Student: The target is a phenylacetic acid degradation-related protein from Alicycliphilus denitrificans: MDSPFLGMLGVELVELRQDWCVLELEVHPRHCNRRGTLHGGMISALLDAGCVYAAITLNDESALAGGATVMLSVNFTSEAQSGTRIRVEALVERRGRGITFCSGRLLGPEGDLIAASHCAVKVYRAPE

The starting nanobody, numbered sequentially along its chain, is: EVQLVESGGGLVQAGGSLRLSCVASGISVEYRPLAWYRQPPGNERDWVATIVMKVKLYADSVKGRFTVSRDNAKNTLYLQMNSLEPEDTATYYCWDIGLRIWGQGTLVTVSS

Co-folded model of the target and the binder:
Amino acid sequence: MDSPFLGMLGVELVELRQDWCVLELEVHPRHCNRRGTLHGGMISALLDAGCVYAAITLNDESALAGGATVMLSVNFTSEAQSGTRIRVEALVERRGRGITFCSGRLLGPEGDLIAASHCAVKVYRAPE
Amino acid sequence: EVQLVESGGGLVQAGGSLRLSCVASGISVEYRPLAWYRQPPGNERDWVATIVMKVKLYADSVKGRFTVSRDNAKNTLYLQMNSLEPEDTATYYCWDIGLRIWGQGTLVTVSS
């Protein structure tokens, strides 16, 4: 996970707890394609980050592990315009032996769905 | 090459304070997911604190006593440890979550 990239883009980590992550972003022209709508790559980056953060929250005390995305599938359902505040909600669906399966939703200010994702994250615990 | 180097450990009496430093090279600490772990005498490395963007998380055993922070200008992660207890005696390590890299560790000994 590359938090410097997200930080430079103005992404805010609003909530991080076991199996759950919320990110928010105020959409500006720099996040948009030439048509002025939120770039599909930016949507994918937000959903990936949310799912990875949710996946790496191990233990009741929310100790973070390392993680790497193995698969990300994104359904783009609607567009977001510059000037809107958007929200990613990411949830762990199932923790396997090294692979954690997550879902993500990118929501507009009215709760309308902009995109949804499924993500498989390989989770690495810190070495002993 | 990416390196993390801890310092600031030492001997301190119970109730005292120390600030540990973890200086990074080869990467910027800005926005990076970074953590502190500690290994008490024995085999287990225990999680202490994590900083991710602006979010700071702490193990229950250190909440209210320890504070994690970073200084981007000095490319350094800090752990401020207050109200130290003998149970805090350990080798303290910084950990880069994304790269899965440890520092070398710095020893903290808290005497009664």

Tutor: The structures and the effects of the changes are all computed predictions, with nothing measured in a lab.

Student: The binder's Arg100, in CDR3, rests against the target's Tyr124. What does Arg100Gln do?

Tutor: The predicted effect is positive, and this design becomes the baseline. Glutamine touches the same tyrosine, so the contacts don't explain the gain. A shorter, neutral side chain may simply fit more easily.

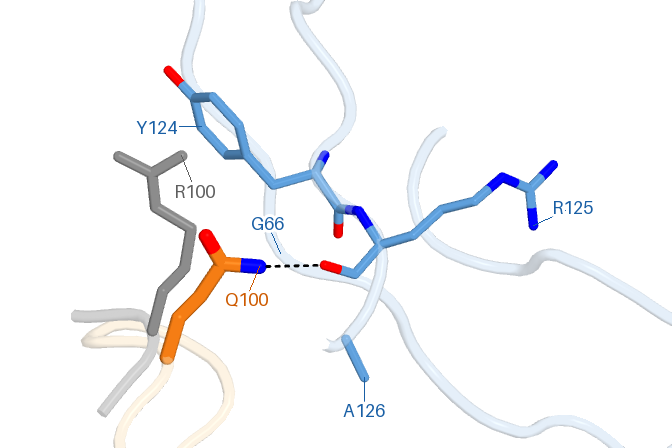
Arg100Gln is shown with the old side chain gray, the new one orange, and the target's Gly66, Tyr124, Arg125 and Ala126 blue. Only one of the repeated predictions is pictured each time, with dashes for its possible hydrogen bonds; some don't hold up in repeat predictions, and the text doesn't count them.

Student: In CDR2, Thr50 touches the target's Leu64. What about Thr50Glu?

Tutor: The modelled interface deteriorates sharply, so Thr50 stays. The binder cannot be placed reliably enough to read new contacts. A plausible cause is that glutamate's charge needs water or a polar partner, and leucine offers neither.

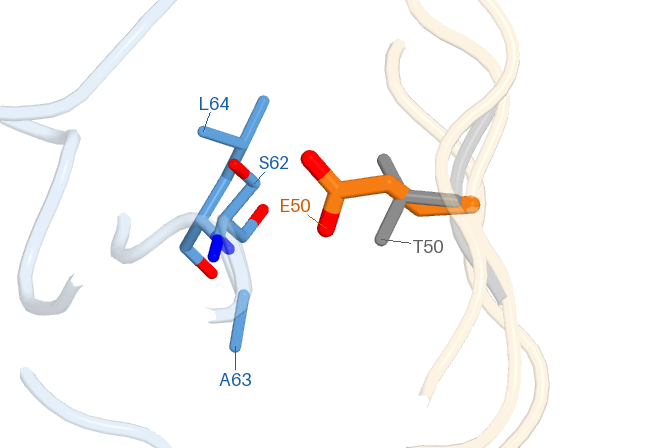
Thr50Glu is overlaid on the earlier design's pose, near the target's Ser62, Ala63 and Leu64.

Student: And Thr50Glu + Ile97Phe? The binder's Ile97, in CDR3, shares the target's Leu64 with Thr50.

Tutor: That design is predicted to bind far more weakly, and the baseline holds. Its placement is again uncertain. Glutamate alone causes a large loss, and phenylalanine does not rescue it.

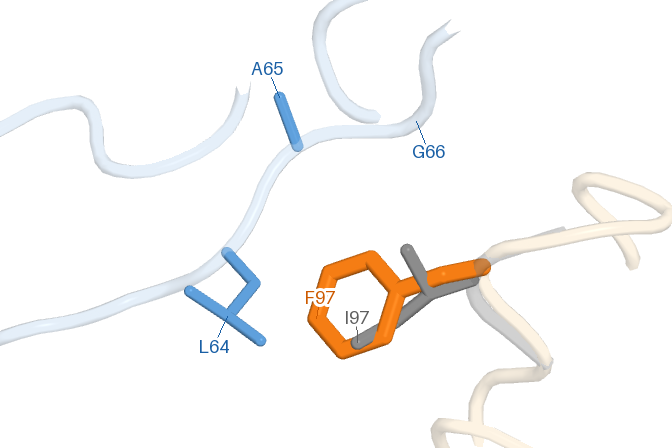
Ile97Phe is overlaid on the earlier design's pose, beside the target's Leu64, Ala65 and Gly66.

Student: How does Leu57Lys + Ile97Phe + Gln100Arg fare? Leu57 in CDR2 meets the target's Ser62, while Ile97 meets its Leu64 and Gln100 its Tyr124.

Tutor: The predicted effect is negative, so none of these is kept. Lys57 hydrogen-bonds to the backbone of the target's Asp60, Phe97 lies against Leu64, and Arg100 only grazes Tyr124. Undoing the helpful change at 100 may contribute, but this design cannot separate the three.

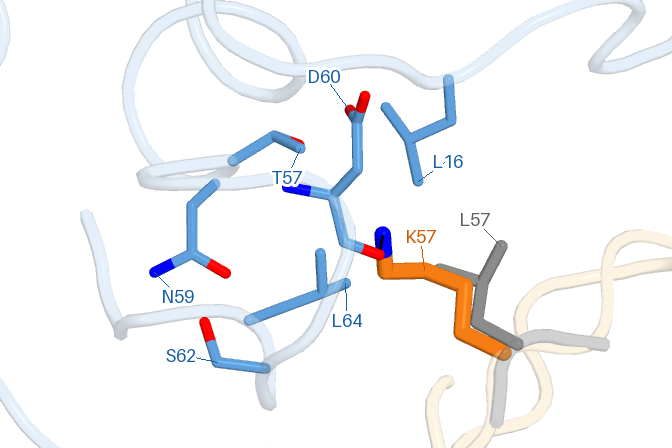
Leu57Lys appears with target residues including Asn59, Asp60, Ser62 and Leu64.

Student: What happens with Tyr31Trp + Pro33Thr + Ile97Phe? In CDR1, Tyr31 covers the target's Ser3, Pro4 and Gly7, and Pro33 touches its Met1 and Ser3. Ile97 still sits on its Leu64.

Tutor: The modelled interface improves, and all three changes enter the baseline. Trp31 lies along the target helix at Pro4, Gly7 and Met8, Thr33 just brushes Ser3 and Leu64, and Phe97 spans Leu64, Ala65 and Gly66. Meanwhile, the binder's Arg32, Thr50 and Gln100 lose their packing against Pro4, Leu64 and Tyr124, respectively. The larger rings may compensate by covering more nonpolar surface, though no single change can take the credit.

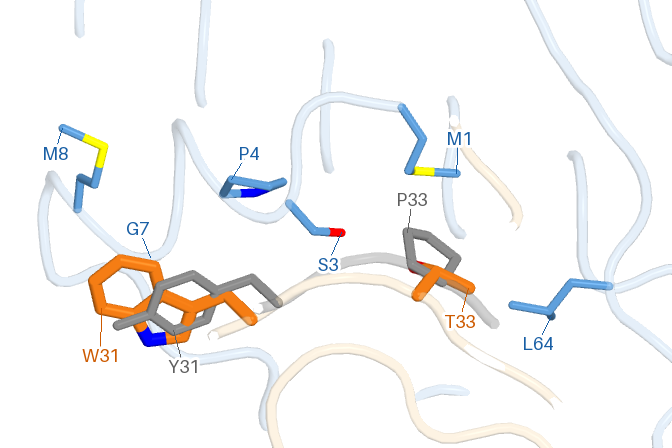
Tyr31Trp and Pro33Thr are drawn with the target's Met1, Ser3, Pro4, Gly7, Met8 and Leu64.

Student: In this baseline, the binder's Leu57 leans on the target's Leu64. What does Leu57Lys do alone?

Tutor: The design is predicted to bind more tightly, so Lys57 is carried forward. It keeps the Leu64 contact and hydrogen-bonds to the backbone of the target's Asn59, Asp60 and Ser62. Lysine probably suits this loop because its carbon chain can pack while its amino group reaches carbonyl oxygens. A change from a losing combination can thus still be useful in another setting.

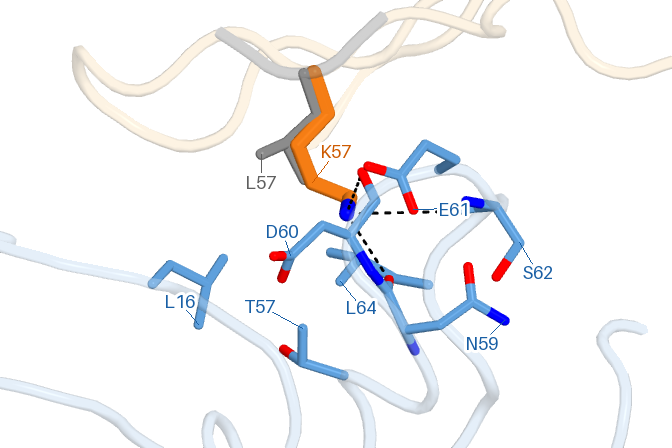
Leu57Lys is shown by the target loop containing Asn59, Asp60, Glu61, Ser62 and Leu64.

Student: The binder's Thr50 now hardly reaches the target's Leu64. How does Thr50Glu do here?

Tutor: Its predicted effect is strongly negative, and threonine remains. Once more, no dependable binding arrangement emerges. Even a position with little direct contact may be too enclosed for a longer, charged side chain.

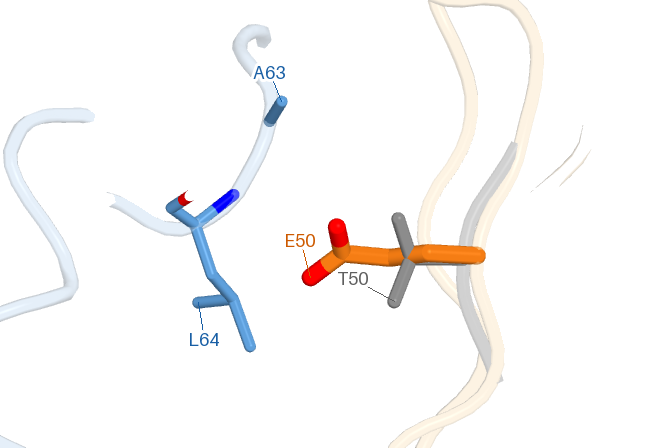
Thr50Glu is superimposed on the earlier design's pose, next to the target's Ala63 and Leu64.

Student: The binder's Gln100 makes only a glancing contact with the target's Ala126. What about Gln100Arg?

Tutor: The modelled interface deteriorates, so the baseline keeps glutamine. Arg100 skims the target's Tyr124, Lys57 loses its hydrogen bonds to Asn59 and Ser62, and Phe97 comes away from Gly66. Arginine may shift how the binder sits, which would fit the earlier preference for glutamine.

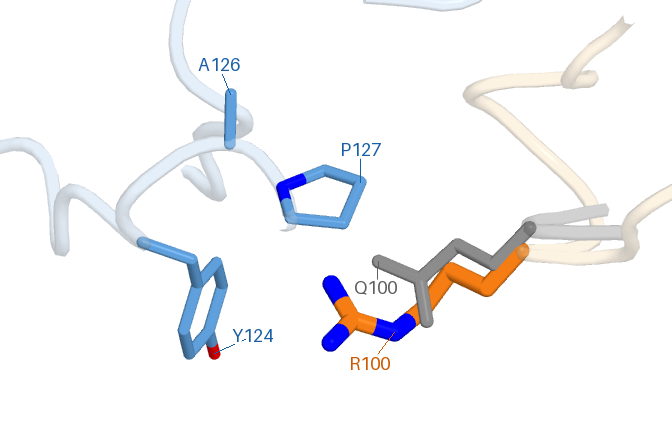
Gln100Arg appears alongside the target's Tyr124, Ala126 and Pro127.

Student: In CDR2, Val55 touches the target's Leu13, and Lys56 has no consistent target contact. What comes of Val55Ile + Lys56Thr?

Tutor: Tighter binding is predicted, and both changes join the baseline. Ile55 reaches along the target strand to Leu13, Glu15 and Leu16, while Thr56 also lacks a steady partner. Isoleucine's extra carbon plausibly fills space against the strand, but an indirect contribution from Thr56 cannot be excluded.

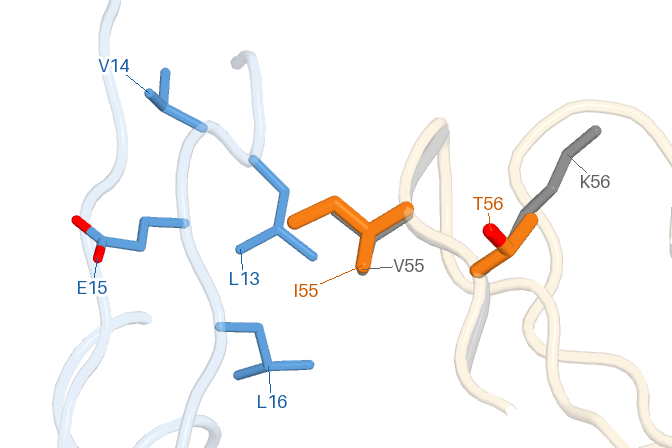
Val55Ile + Lys56Thr is shown with the target's Leu13, Val14, Glu15 and Leu16.

Student: What about Arg32Tyr + Val52Pro + Phe97Leu? The binder's Arg32 contacts the target's Pro4, Val52 its Leu13 and Tyr53, and Phe97 its Leu64 through Gly66.

Tutor: The predicted effect is very negative, leaving the baseline as it is. There is no trustworthy placement to inspect. Proline could distort the CDR2 backbone, and leucine offers less surface than phenylalanine, but any of the three might be responsible.

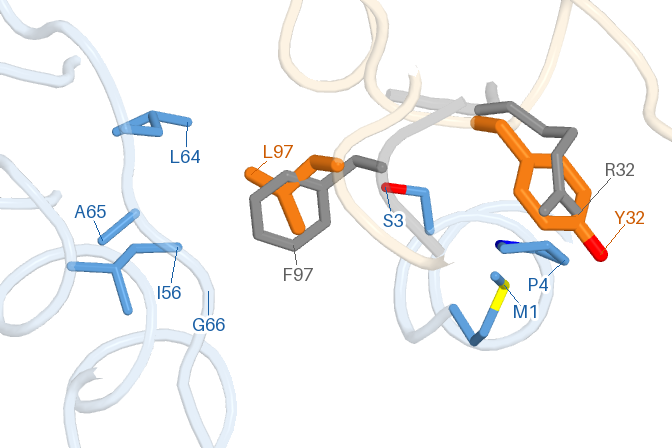
Phe97Leu and Arg32Tyr are drawn with target residues including Ser3, Pro4, Leu64, Ala65 and Gly66.

Student: And Arg32Tyr + Trp95Ile? Arg32 sits by the target's Pro4, and Trp95 in CDR3 lies against its Ala126 and Pro127.

Tutor: The modelled interface deteriorates greatly, and neither change is adopted. Both new residues keep those partners, but other contacts move. The binder's Tyr37 loses Pro127, Met53 loses Leu6, and Thr50 gains Leu64. Lys57 trades its hydrogen bond to the target's Asn59 for a backbone bond and packing at Leu16. This suggests a less favorable seating of the whole binder.

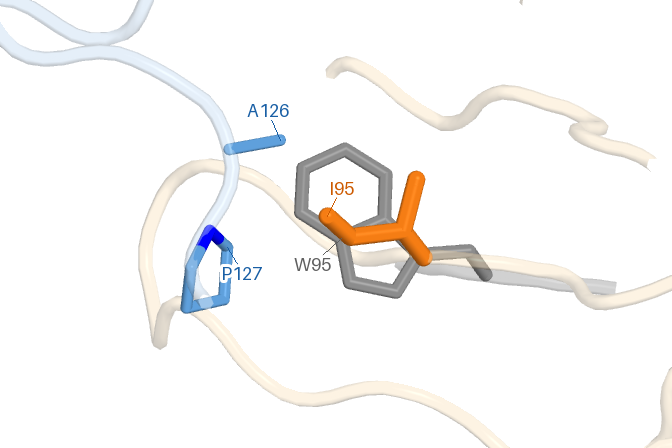
Trp95Ile appears beside the target's Ala126 and Pro127.

Student: What does Arg32Tyr do by itself, at that same contact with the target's Pro4?

Tutor: It is predicted to bind much more weakly, so Arg32 stays. Tyr32 still touches Pro4, and Thr50 gains Leu64. However, Lys57 loses its bonds to Asn59 and Ser62, and the binder's Lys63 loses a salt bridge to the target's Glu61. The cost seems to arise away from the changed residue. Because this change suffices for a large loss, the two preceding designs say little about their other changes.

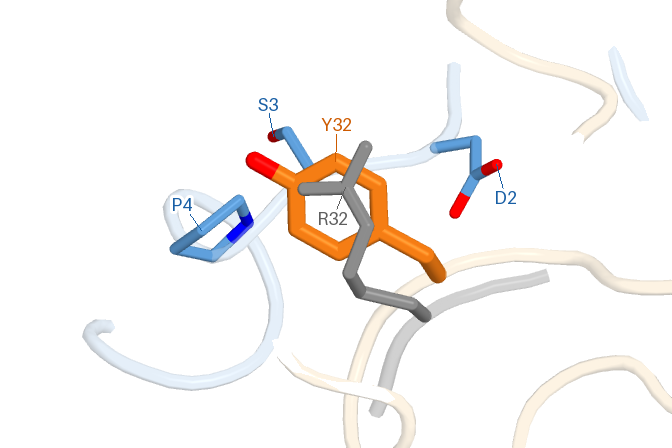
Arg32Tyr is shown near the target's Asp2, Ser3 and Pro4.

Student: How about Arg32Lys + Thr33Lys + Phe97Met? Arg32 meets the target's Pro4, Thr33 lightly brushes its Ser3 and Leu64, and Phe97 covers its Leu64 through Gly66.

Tutor: A large negative effect is predicted, and the baseline stands. The binder's position is too uncertain to assign contacts. Lysine may crowd position 33, or flexible methionine may replace a flat ring poorly, but the effects are entangled.

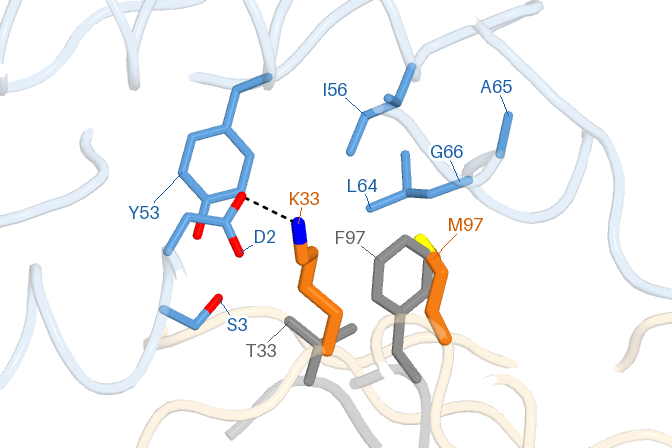
Phe97Met and Thr33Lys appear with target residues including Ser3, Tyr53, Ile56, Leu64 and Gly66.

Student: Met53 in CDR2 nestles against the target's Ser3, Leu6 and Leu13. What follows from Met53Glu?

Tutor: The modelled interface deteriorates markedly, so methionine is retained. Glu53 touches Leu13 and hydrogen-bonds to its backbone, but gives up Ser3 and Leu6. Thr33 gains a backbone hydrogen bond with the target's Asp2, and the binder's Asp60 stops packing against the target's Glu61. The new bonds apparently cannot repay the lost packing and the cost of putting a charge beside leucines.

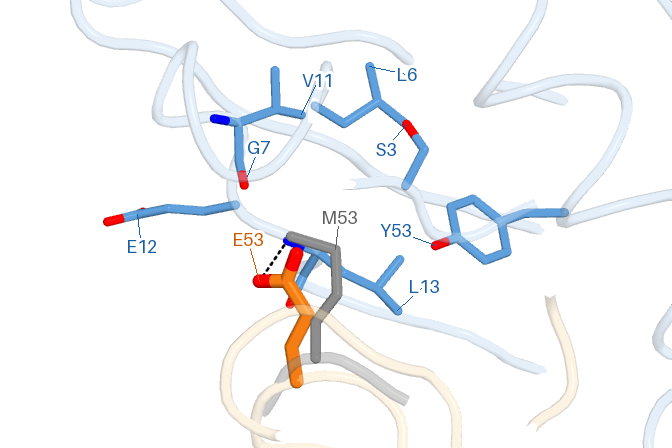
Met53Glu is drawn among target residues including Ser3, Leu6, Val11, Leu13 and Tyr53.

Student: The binder's Ile55 lies along the target's Leu13, Glu15 and Leu16. What does Ile55Phe do?

Tutor: Far weaker binding is predicted, and Ile55 remains. Phenylalanine reaches the same residues, but Met53 loses the target's Leu13 and Lys63 loses its salt bridge with Glu61. Since valine and isoleucine are both accommodated, the ring is probably too bulky and displaces its surroundings.

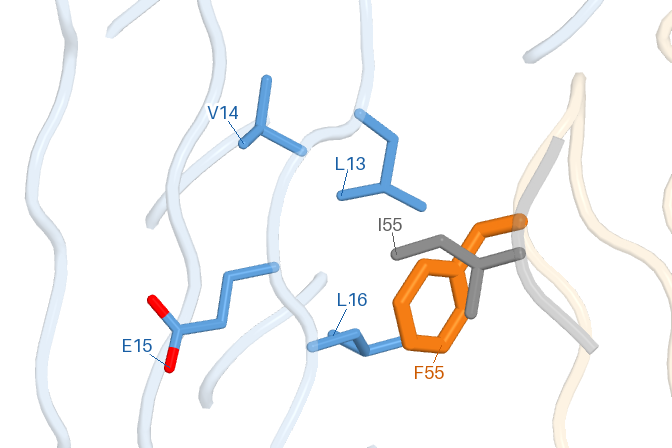
Ile55Phe is shown against the target's Leu13, Val14, Glu15 and Leu16.

Student: And Arg32Ser, replacing the arginine that touches the target's Pro4?

Tutor: The predicted effect is strongly negative, so the baseline keeps arginine. Ser32 makes no lasting target contact. Yet tyrosine keeps Pro4 and also fares badly, so that contact cannot explain both results. Arginine may help shape CDR1 or complement the target's acidic residues from a distance.

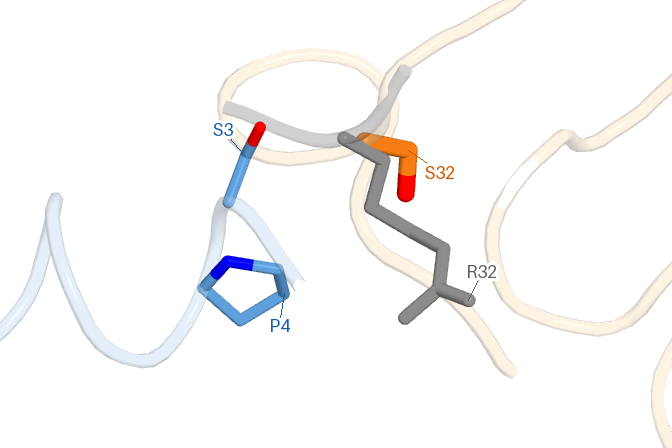
Arg32Ser appears next to the target's Ser3 and Pro4.

Student: Which design is best overall?

Tutor: The one carrying Tyr31Trp + Pro33Thr + Val55Ile + Lys56Thr + Leu57Lys + Ile97Phe + Arg100Gln. It is predicted to bind far more tightly than the start, with a confidently modelled interface. Its sequence is: EVQLVESGGGLVQAGGSLRLSCVASGISVEWRTLAWYRQPPGNERDWVATIVMKITKYADSVKGRFTVSRDNAKNTLYLQMNSLEPEDTATYYCWDFGLQIWGQGTLVTVSS

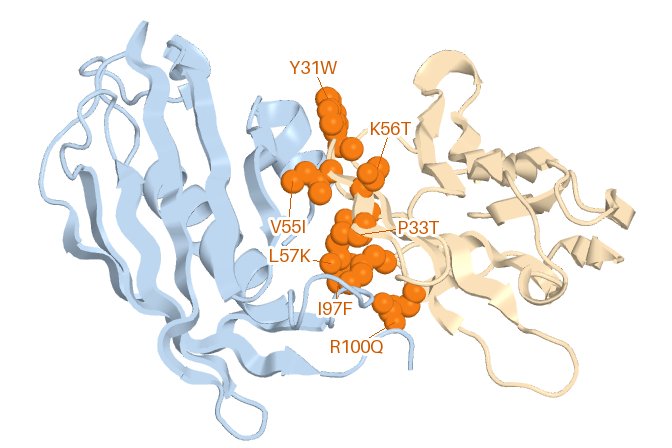
The whole final complex shows the target in pale blue and the binder in pale orange, with side chains that differ from the start as orange spheres.

Student: So what does this target want from a binder?

Tutor: The predictions favor close nonpolar packing. The best design sets aromatic Trp31 on the target's Pro4, Gly7 and Met8, and Phe97 on its Leu64 through Gly66, though their benefit is seen only together with Thr33. The binder's Val52, Met53 and Ile55 gather medium-sized hydrophobic side chains around the target's Leu13. Its Trp47 covers Glu61 through Ala63, and its Tyr37, Trp95 and Trp102 meet Pro127, although none of these four is changed on its own.

Among polar binder residues, the predictions favor Lys57 for bonding to the backbone of the target's Asn59, Asp60 and Ser62, with Lys63 pairing with Glu61 in the same loop. They also favor arginine at 32 and neutral glutamine at 100. They disfavor glutamate at 50 or 53, beside the target's leucines, as well as a bulky ring at 55, tyrosine or serine at 32, and arginine at 100.